Student: The target is the DUF4265 domain-containing protein from Xylophilus rhododendri.

Target sequence: MDTKLVKVLLEVAPADWHSVSTETLWASPMGDHLYQLKNSPFFTKGFSYLDIVRAEFSDDAGFLVVKEVVGKSGHSTYAIWIANGIEGNADFSMHWQSLEKAGCTYEGAHGQLISVDVPASADVVEAFRLMQAGEDAGVWHFQEQNYEHAVLWSGQVQAEQAAHTEGQDQK

Starting minibinder: READRPFNMRENPELQIQFLRWLLRLLDESEGSGYIDLGGSEIYLGSPERAAEFRAKLEARLAEAEAKAR

Computed backbone of the complex, before any changes:
């Protein structure tokens, strides 16, 4: 028997390049003001699929408004912009196939902006490399919206170093 | 500054023009409903009045991006 989903509202930082200020997601109620996210955000940073969040009803917003992540799922979230769209796009299909084999899924409005879920079980460094390859080939542009992956204890030092290299450009 | 990879769109006016025009098209398709459906997630606008305000913001950003692209 399926639990009914409710909408929760996420506030998007007002200085974003898209002027979006709020975004709704579907979530499963867990009781005690806790909800598990059941889809991936497109614009809101800091949240991923299956995160457990605390939300409070706001009379002003008329919605349950997400206040914080209280349980990270370990999933990471990326946004991909495909300027030529997905439909009939062989280059997209070829590059996406590699991400699909890596375990990633996407949600996409109208086939141009997609929200990519990288499951906790997937090799996120490889997924990042594959997304970078698509961008280098001119197939898409991508952005990291949220990173929750744990570096695997099994000694994925190169993966950790690659992720760390992305973070070392601070001046 | 975070180790984040910025979405190139913000630093590329031509790309931002393309994205803003796409988003304005979606707003047109919403027909004043107060929502833009993204296929699971929704951009929440709340009312036709707020949707009009959102359109004005997008149009202003588009004009700015167009000026930068020249």
């Amino acid at each position: 028997m399926d639990t009914k989903l409710v909408k929760v509202l996420l506030e998007v930082a007002p200085a974003d390049w898209h002027s979006v200020s709020t975004e709704t997601l579907w979530a499963s109620p867990m009781g005690d003001h806790l909800y598990q996210l059941k889809n991936s955000p497109f614009f809101t940073k800091g949240f991923s699929y299956l995160d457990i969040v605390r939300a409070e009803f706001s009379d002003d917003a008329g919605f349950l408004v997400v206040k914080e992540v209280v349980g990270k799922s370990g999933h990471s979230t990326y946004a991909i912009w495909i300027a030529n769209g997905i439909e009939g796009n062989a280059d997209f299909s070829m590059h996406w196939q590699s991400l699909e084999k890596a375990g990633c899924t996407y949600e996409g409005a109208h086939g141009q902006l997609i929200s990519v879920d990288v499951p906790a079980s997937a090799d996120v460094v490889e997924a990042f490399r594959l997304m970078q390859a698509g961008e280098d080939a001119g197939v898409w542009h991508f952005q990291e919206q949220n990173y929750e992956h744990a570096v695997l204890w099994s000694g994925q030092v190169q993966a950790e170093q690659a992720a760390h290299t992305e973070g070392q450009d601070q001046k | 500054r975070e180790a984040d990879r910025p979405f190139n769109m913000r630093e590329n006016p031509e790309l931002q023009i393309q994205f803003l025009r796409w988003l304005l098209r979606l707003l047109d398709e919403s027909e004043g409903s107060g929502y833009i459906d993204l296929g699971g997630s929704e951009i929440y606008l709340g009312s036709p009045e707020r949707a009009a305000e959102f359109r004005a913001k997008l149009e202003a950003r588009l004009a700015e991006a167009e000026a930068k692209a020249r």

Tutor: All structures and binding outcomes here are computed predictions, not laboratory measurements.

Student: Do the binder replacements R5L and E42F damage the interface?

Tutor: No, binding likely holds. In the opening loop, L5 gives up arginine's salt bridge to target E135 but touches W17. On strand 2, F42 trades a salt bridge to target K7 for packing and keeps its backbone pairing with T24. Gains may offset losses. The starting sequence remains the working design.

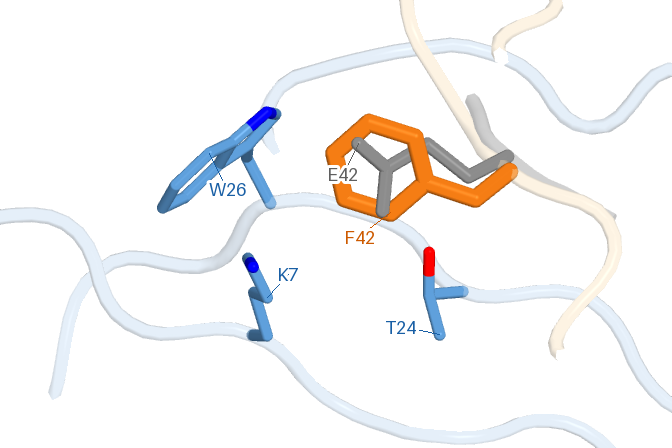
E42F beside target K7, T24 and W26, with the old side chain gray, the new orange and target residues blue. Here and below, any dashes link polar atoms that lie close in one sampled model; the text counts only contacts that most of the models share.

Student: How does predicted affinity change with G39I and E42A?

Tutor: It falls. A42 keeps the backbone pairing but loses its side-chain bonds to target K7 and T24. Loop residue I39 only grazes the target, as glycine did. Either replacement could be responsible.

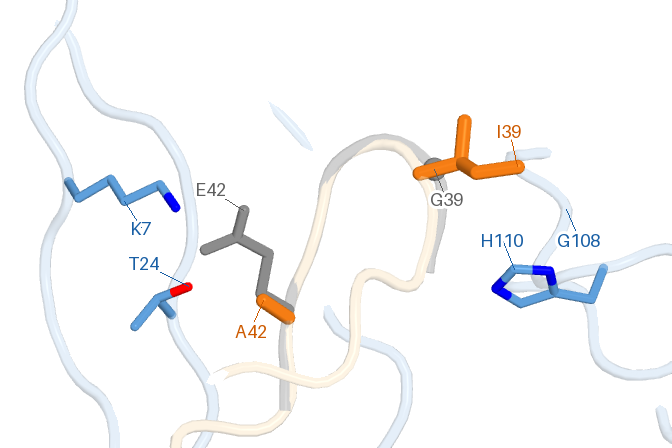
E42A and G39I with target K7, T24, G108 and H110.

Student: Is L58Y likely to make the binder stickier?

Tutor: No, likely less sticky. Leucine on helix 2 hardly reaches target S19, whereas tyrosine hydrogen-bonds to the S19 and V20 backbone. However, binder G40, S41 and Y44 lose hydrogen bonds, suggesting that the larger ring disturbs the neighboring strand pairing.

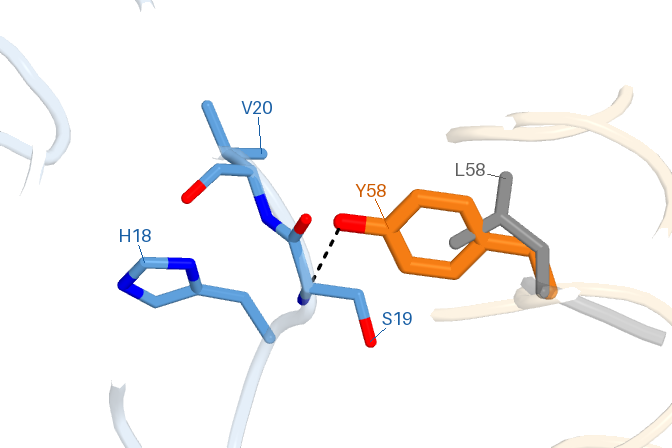
L58Y near target H18, S19 and V20.

Student: What happens to binding with L38I and Y44Q?

Tutor: It is predicted to stay put. In its loop, I38 still packs against target F42, F43 and A109, though the backbone bond to A109 goes. On strand 2, Q44 loses target L9 and a backbone bond to T22, but hydrogen-bonds to T24, perhaps compensating. Neither is kept.

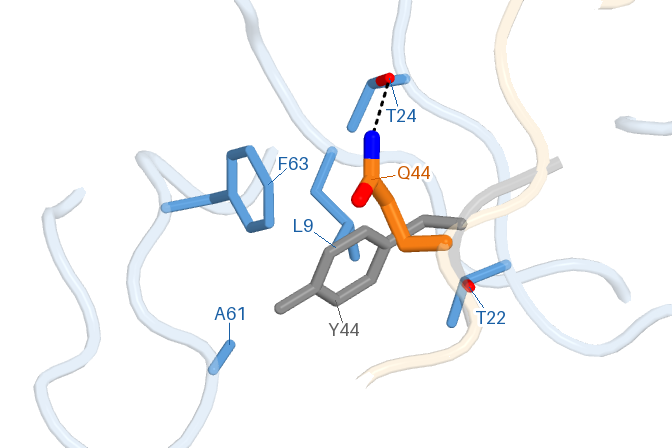
Y44Q among target L9, T22, T24, A61 and F63.

Student: Predict the consequence of Y44F for target engagement.

Tutor: Probably no change. Phenylalanine loses the T24 contact and a backbone bond to T22, but still covers target L9 and F63, so the hydroxyl seems dispensable. The working design keeps tyrosine.

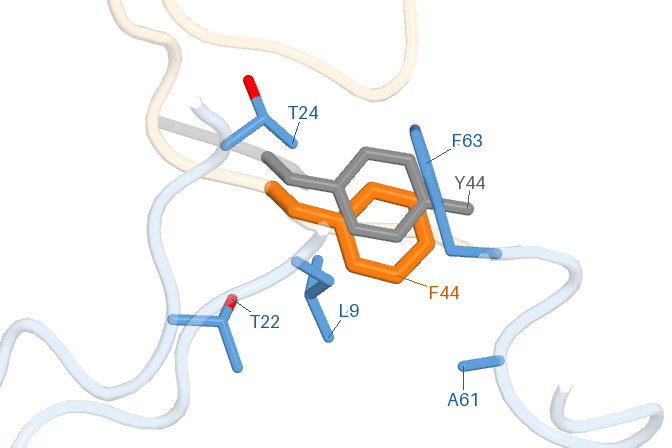
Y44F with target L9, T22, T24, A61 and F63.

Student: Do L15M and R25L give the target a stronger partner?

Tutor: Yes, a stronger one is predicted. Both sit on helix 1. M15 keeps target H141 but loses W81, and L25 drops arginine's faint contact with Q112. Those local changes don't explain the gain, though binder R1, A3 and D4 pick up contacts with target Y147 and E144. Neither replacement can take sole credit, and both enter the working design.

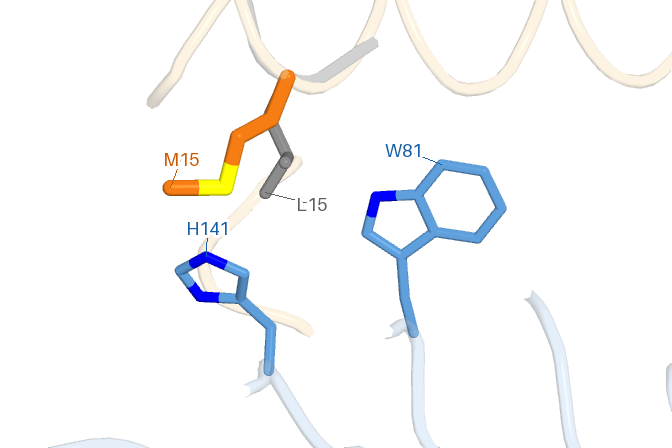
L15M beside target W81 and H141.

Student: Do Q16P and L58G damage the interface?

Tutor: Yes, binding likely suffers badly. Q16 on helix 1 packs against target W17 and hydrogen-bonds to its backbone, and proline does neither. G58 loses its light touch on S19, and the binder shifts position. Proline and glycine both tend to destabilize helices, so either could contribute.

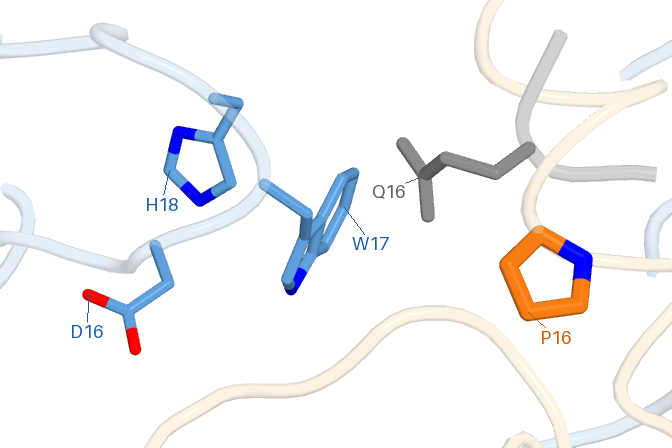
Q16P near target D16, W17 and H18.

Student: Describe the change in predicted affinity from R61K.

Tutor: Predicted affinity falls. From helix 2, arginine hydrogen-bonds to target S19 and the backbone of A15, D16 and H18. Lysine keeps only the D16 bond. This loop apparently needs arginine's spread of donors more than charge alone.

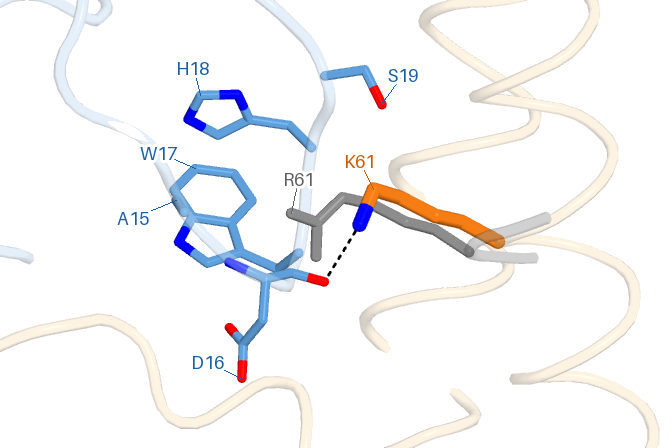
R61K against target A15, D16, W17, H18 and S19.

Student: Are W22V and E29A likely to make it stickier?

Tutor: No, likely far less sticky. Tryptophan on helix 1 spans target W81, H110, Q112 and L113, while valine reaches only H110. Farther along, E29 merely brushes H110 and alanine loses that. The missing ring is the likelier cause, though it isn't tested alone.

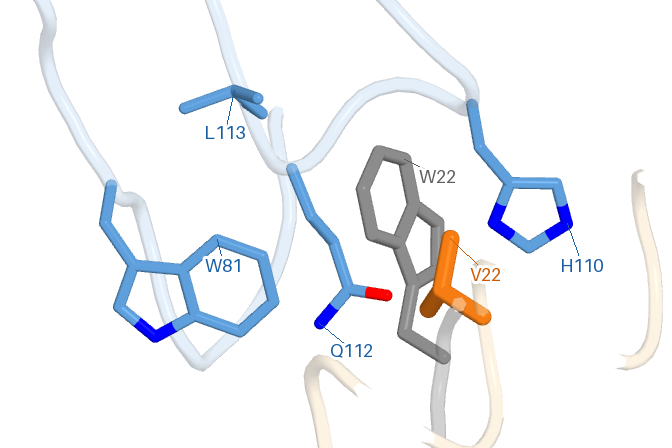
W22V with target W81, H110, Q112 and L113.

Student: What happens if I introduce R10K and I43M?

Tutor: Predicted binding decreases sharply. In the opening loop, K10 still touches target D16 but loses arginine's salt bridge. On strand 2, M43 keeps target V20 and F43, yet backbone bonds to A109 and T22 disappear nearby. Flexible methionine may support the strand less well than branched isoleucine, but the two effects can't be separated.

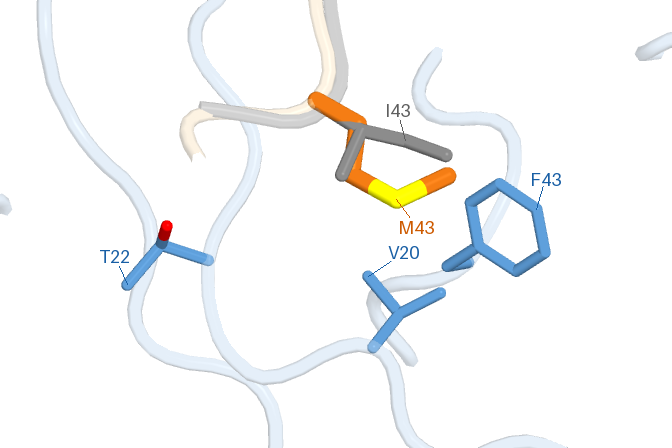
I43M beside target V20, T22 and F43.

Student: What does M15Y mean for target engagement?

Tutor: Probably much weaker engagement. Tyrosine keeps target H141 and adds A83, but the binder's N-terminus loses contacts with E144 and Y147. A rigid ring may fit here less well than leucine or methionine.

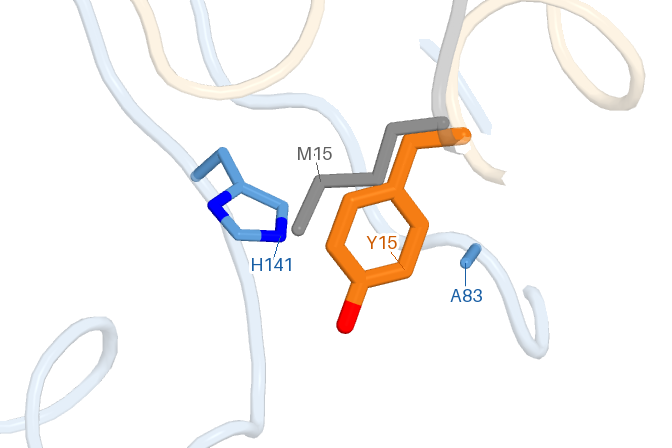
M15Y near target A83 and H141.

Student: Do N8Y and L58H make a stronger partner than the working design?

Tutor: No, the prediction is a far weaker one. Loop residue 8 goes from no steady contact to grazing target F128 and E144. H58 hydrogen-bonds to the S19 backbone, but the binder moves and loses N-terminal contacts. This echoes L58Y, although N8Y may share the blame.

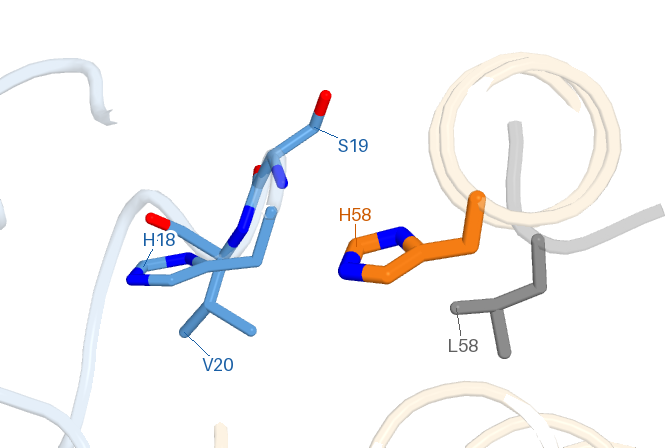
L58H with target H18, S19 and V20.

Student: Does F19Y harm the interface?

Tutor: Yes, binding likely suffers. On helix 1, phenylalanine nestles among target W17, H18, F43 and W81. Tyrosine bonds to the H18 backbone but loses F43, and N-terminal contacts go too. This aromatic pocket seems to accommodate a hydroxyl poorly.

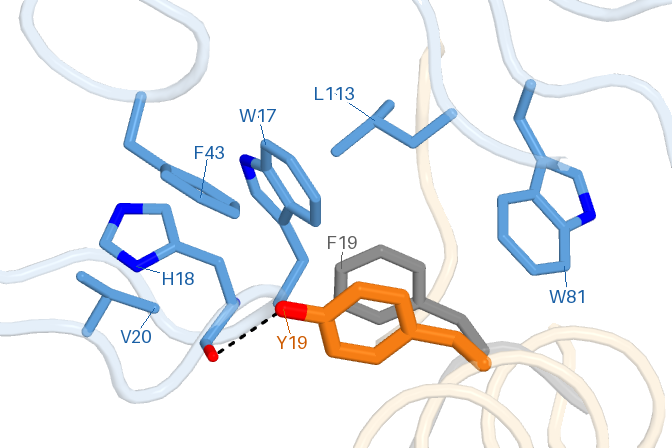
F19Y among target W17, H18, V20, F43, W81 and L113.

Student: How does predicted affinity respond to G39I alone?

Tutor: It falls steeply. Isoleucine only skims target F42, E107 and G108, while binder S41 loses packing against E23. The loop may need a backbone shape that glycine adopts easily, which would also fit the earlier G39I candidate.

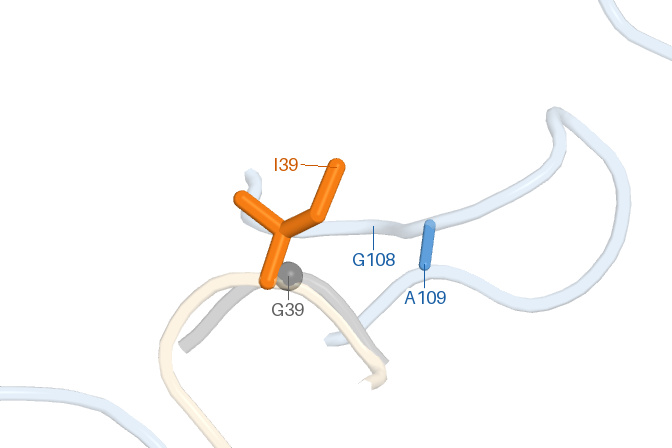
G39I beside target G108 and A109.

Student: Is L38G likely to make the binder stickier?

Tutor: No, likely much less sticky. Leucine packs against target F42 and F43 and pairs with the A109 backbone, while glycine scarcely makes contact. Binder F19 loses F43 too. Since the isoleucine candidate holds up, hydrophobic bulk seems to be what matters.

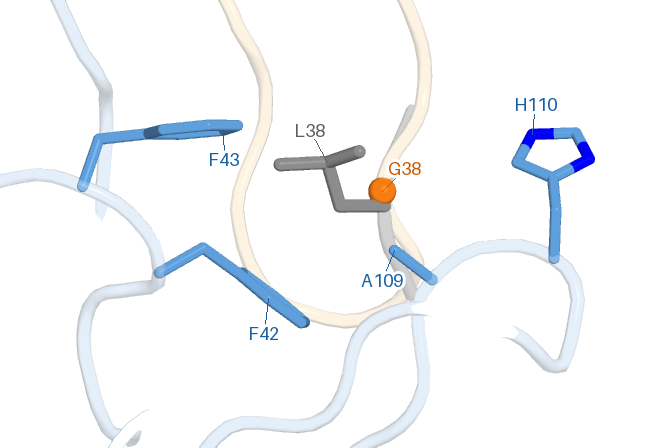
L38G with target F42, F43, A109 and H110.

Student: What happens to binding with R5M and Y44E?

Tutor: It is expected to decrease. M5 loses arginine's packing on target F128 and F142 and all its polar bonds, including the E135 salt bridge. E44 gains a salt bridge to target K7 but loses L9. Earlier candidates tolerate changes at both positions, so the blame is uncertain.

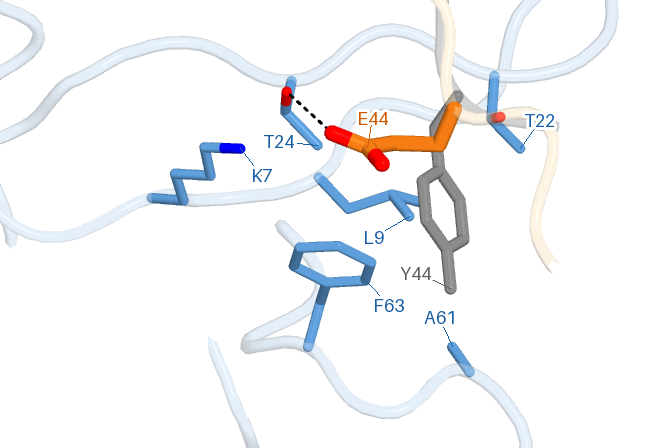
Y44E among target K7, L9, T22, T24, A61 and F63.

Student: Predict the consequence of D4N and F7N for engagement.

Tutor: Probably weaker engagement. Both lie in the opening loop. N4 removes a negative charge near target E144 but loses its backbone bond there. F7 packs against target W17, A79, W81 and H141 through Q143, whereas asparagine only hydrogen-bonds to Q143. Lost aromatic packing plausibly outweighs any relief from repulsion.

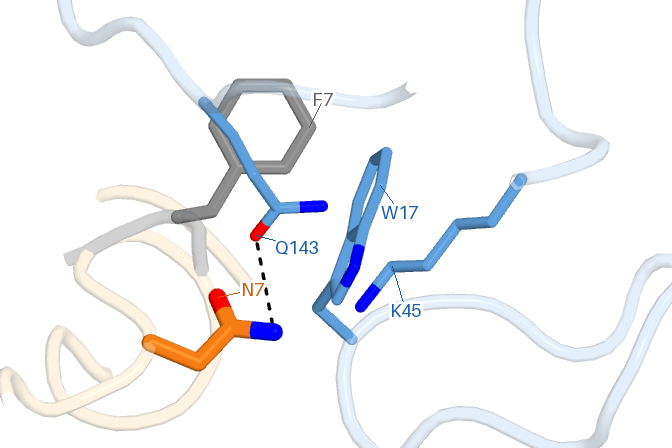
F7N near target W17, K45 and Q143, with the old binder laid onto the new pose.

Student: Does R5K give the target a stronger partner?

Tutor: Yes, a stronger one is predicted, and it joins the working design. Lysine keeps the salt bridge to target E135, packing on F128 and F142, and bonds to the F142 and E144 backbone. The Q132 bond goes, as do binder A3 and D4 contacts with E144, so the contacts don't explain the improvement.

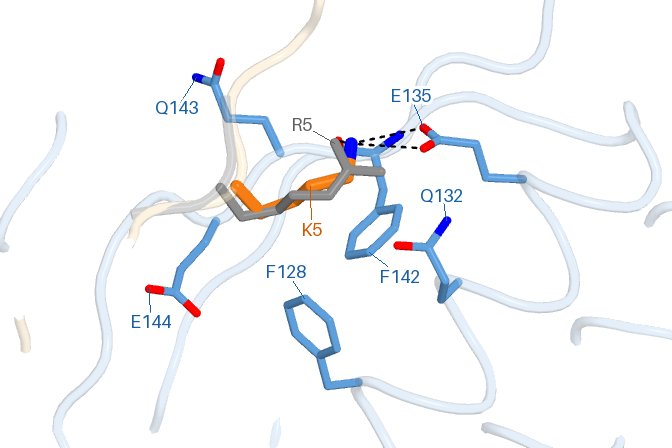
R5K with target F128, Q132, E135, F142, Q143 and E144.

Student: Which design comes out best?

Tutor: The one carrying R5K, L15M and R25L. It is predicted to bind far better than the start, with a confidently modelled interface.

Final sequence: READKPFNMRENPEMQIQFLRWLLLLLDESEGSGYIDLGGSEIYLGSPERAAEFRAKLEARLAEAEAKAR

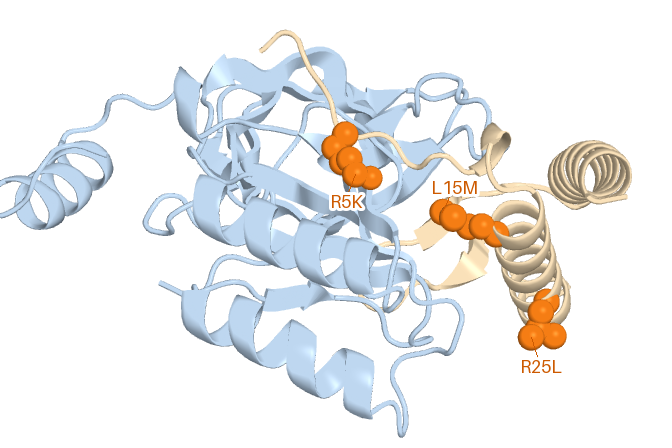
The final complex, with the target pale blue, the binder pale orange and side chains differing from the start as orange spheres.

Student: What does this target want from a binder?

Tutor: The predictions favor aromatic binder residues F7, F19 and W22 around target W81, and a branched hydrophobic residue at 38 against target F42 and F43. They favor glycine at 39, leading into a strand that pairs with target T22 and T24, with some latitude at binder positions 42 and 44.

Among charged residues, they prefer lysine at 5, facing target E135, and arginine at 61, bonding to the A15 to S19 loop. M15 with L25 is favored as a pair. R10, Q16, I43 and L58 look worth keeping, though the evidence for the first three comes only from paired replacements.

They disfavor shrinking the hydrophobic anchors, putting helix breakers into the helices, and placing tyrosine at 15, 19 or 58, where a new contact comes with losses elsewhere.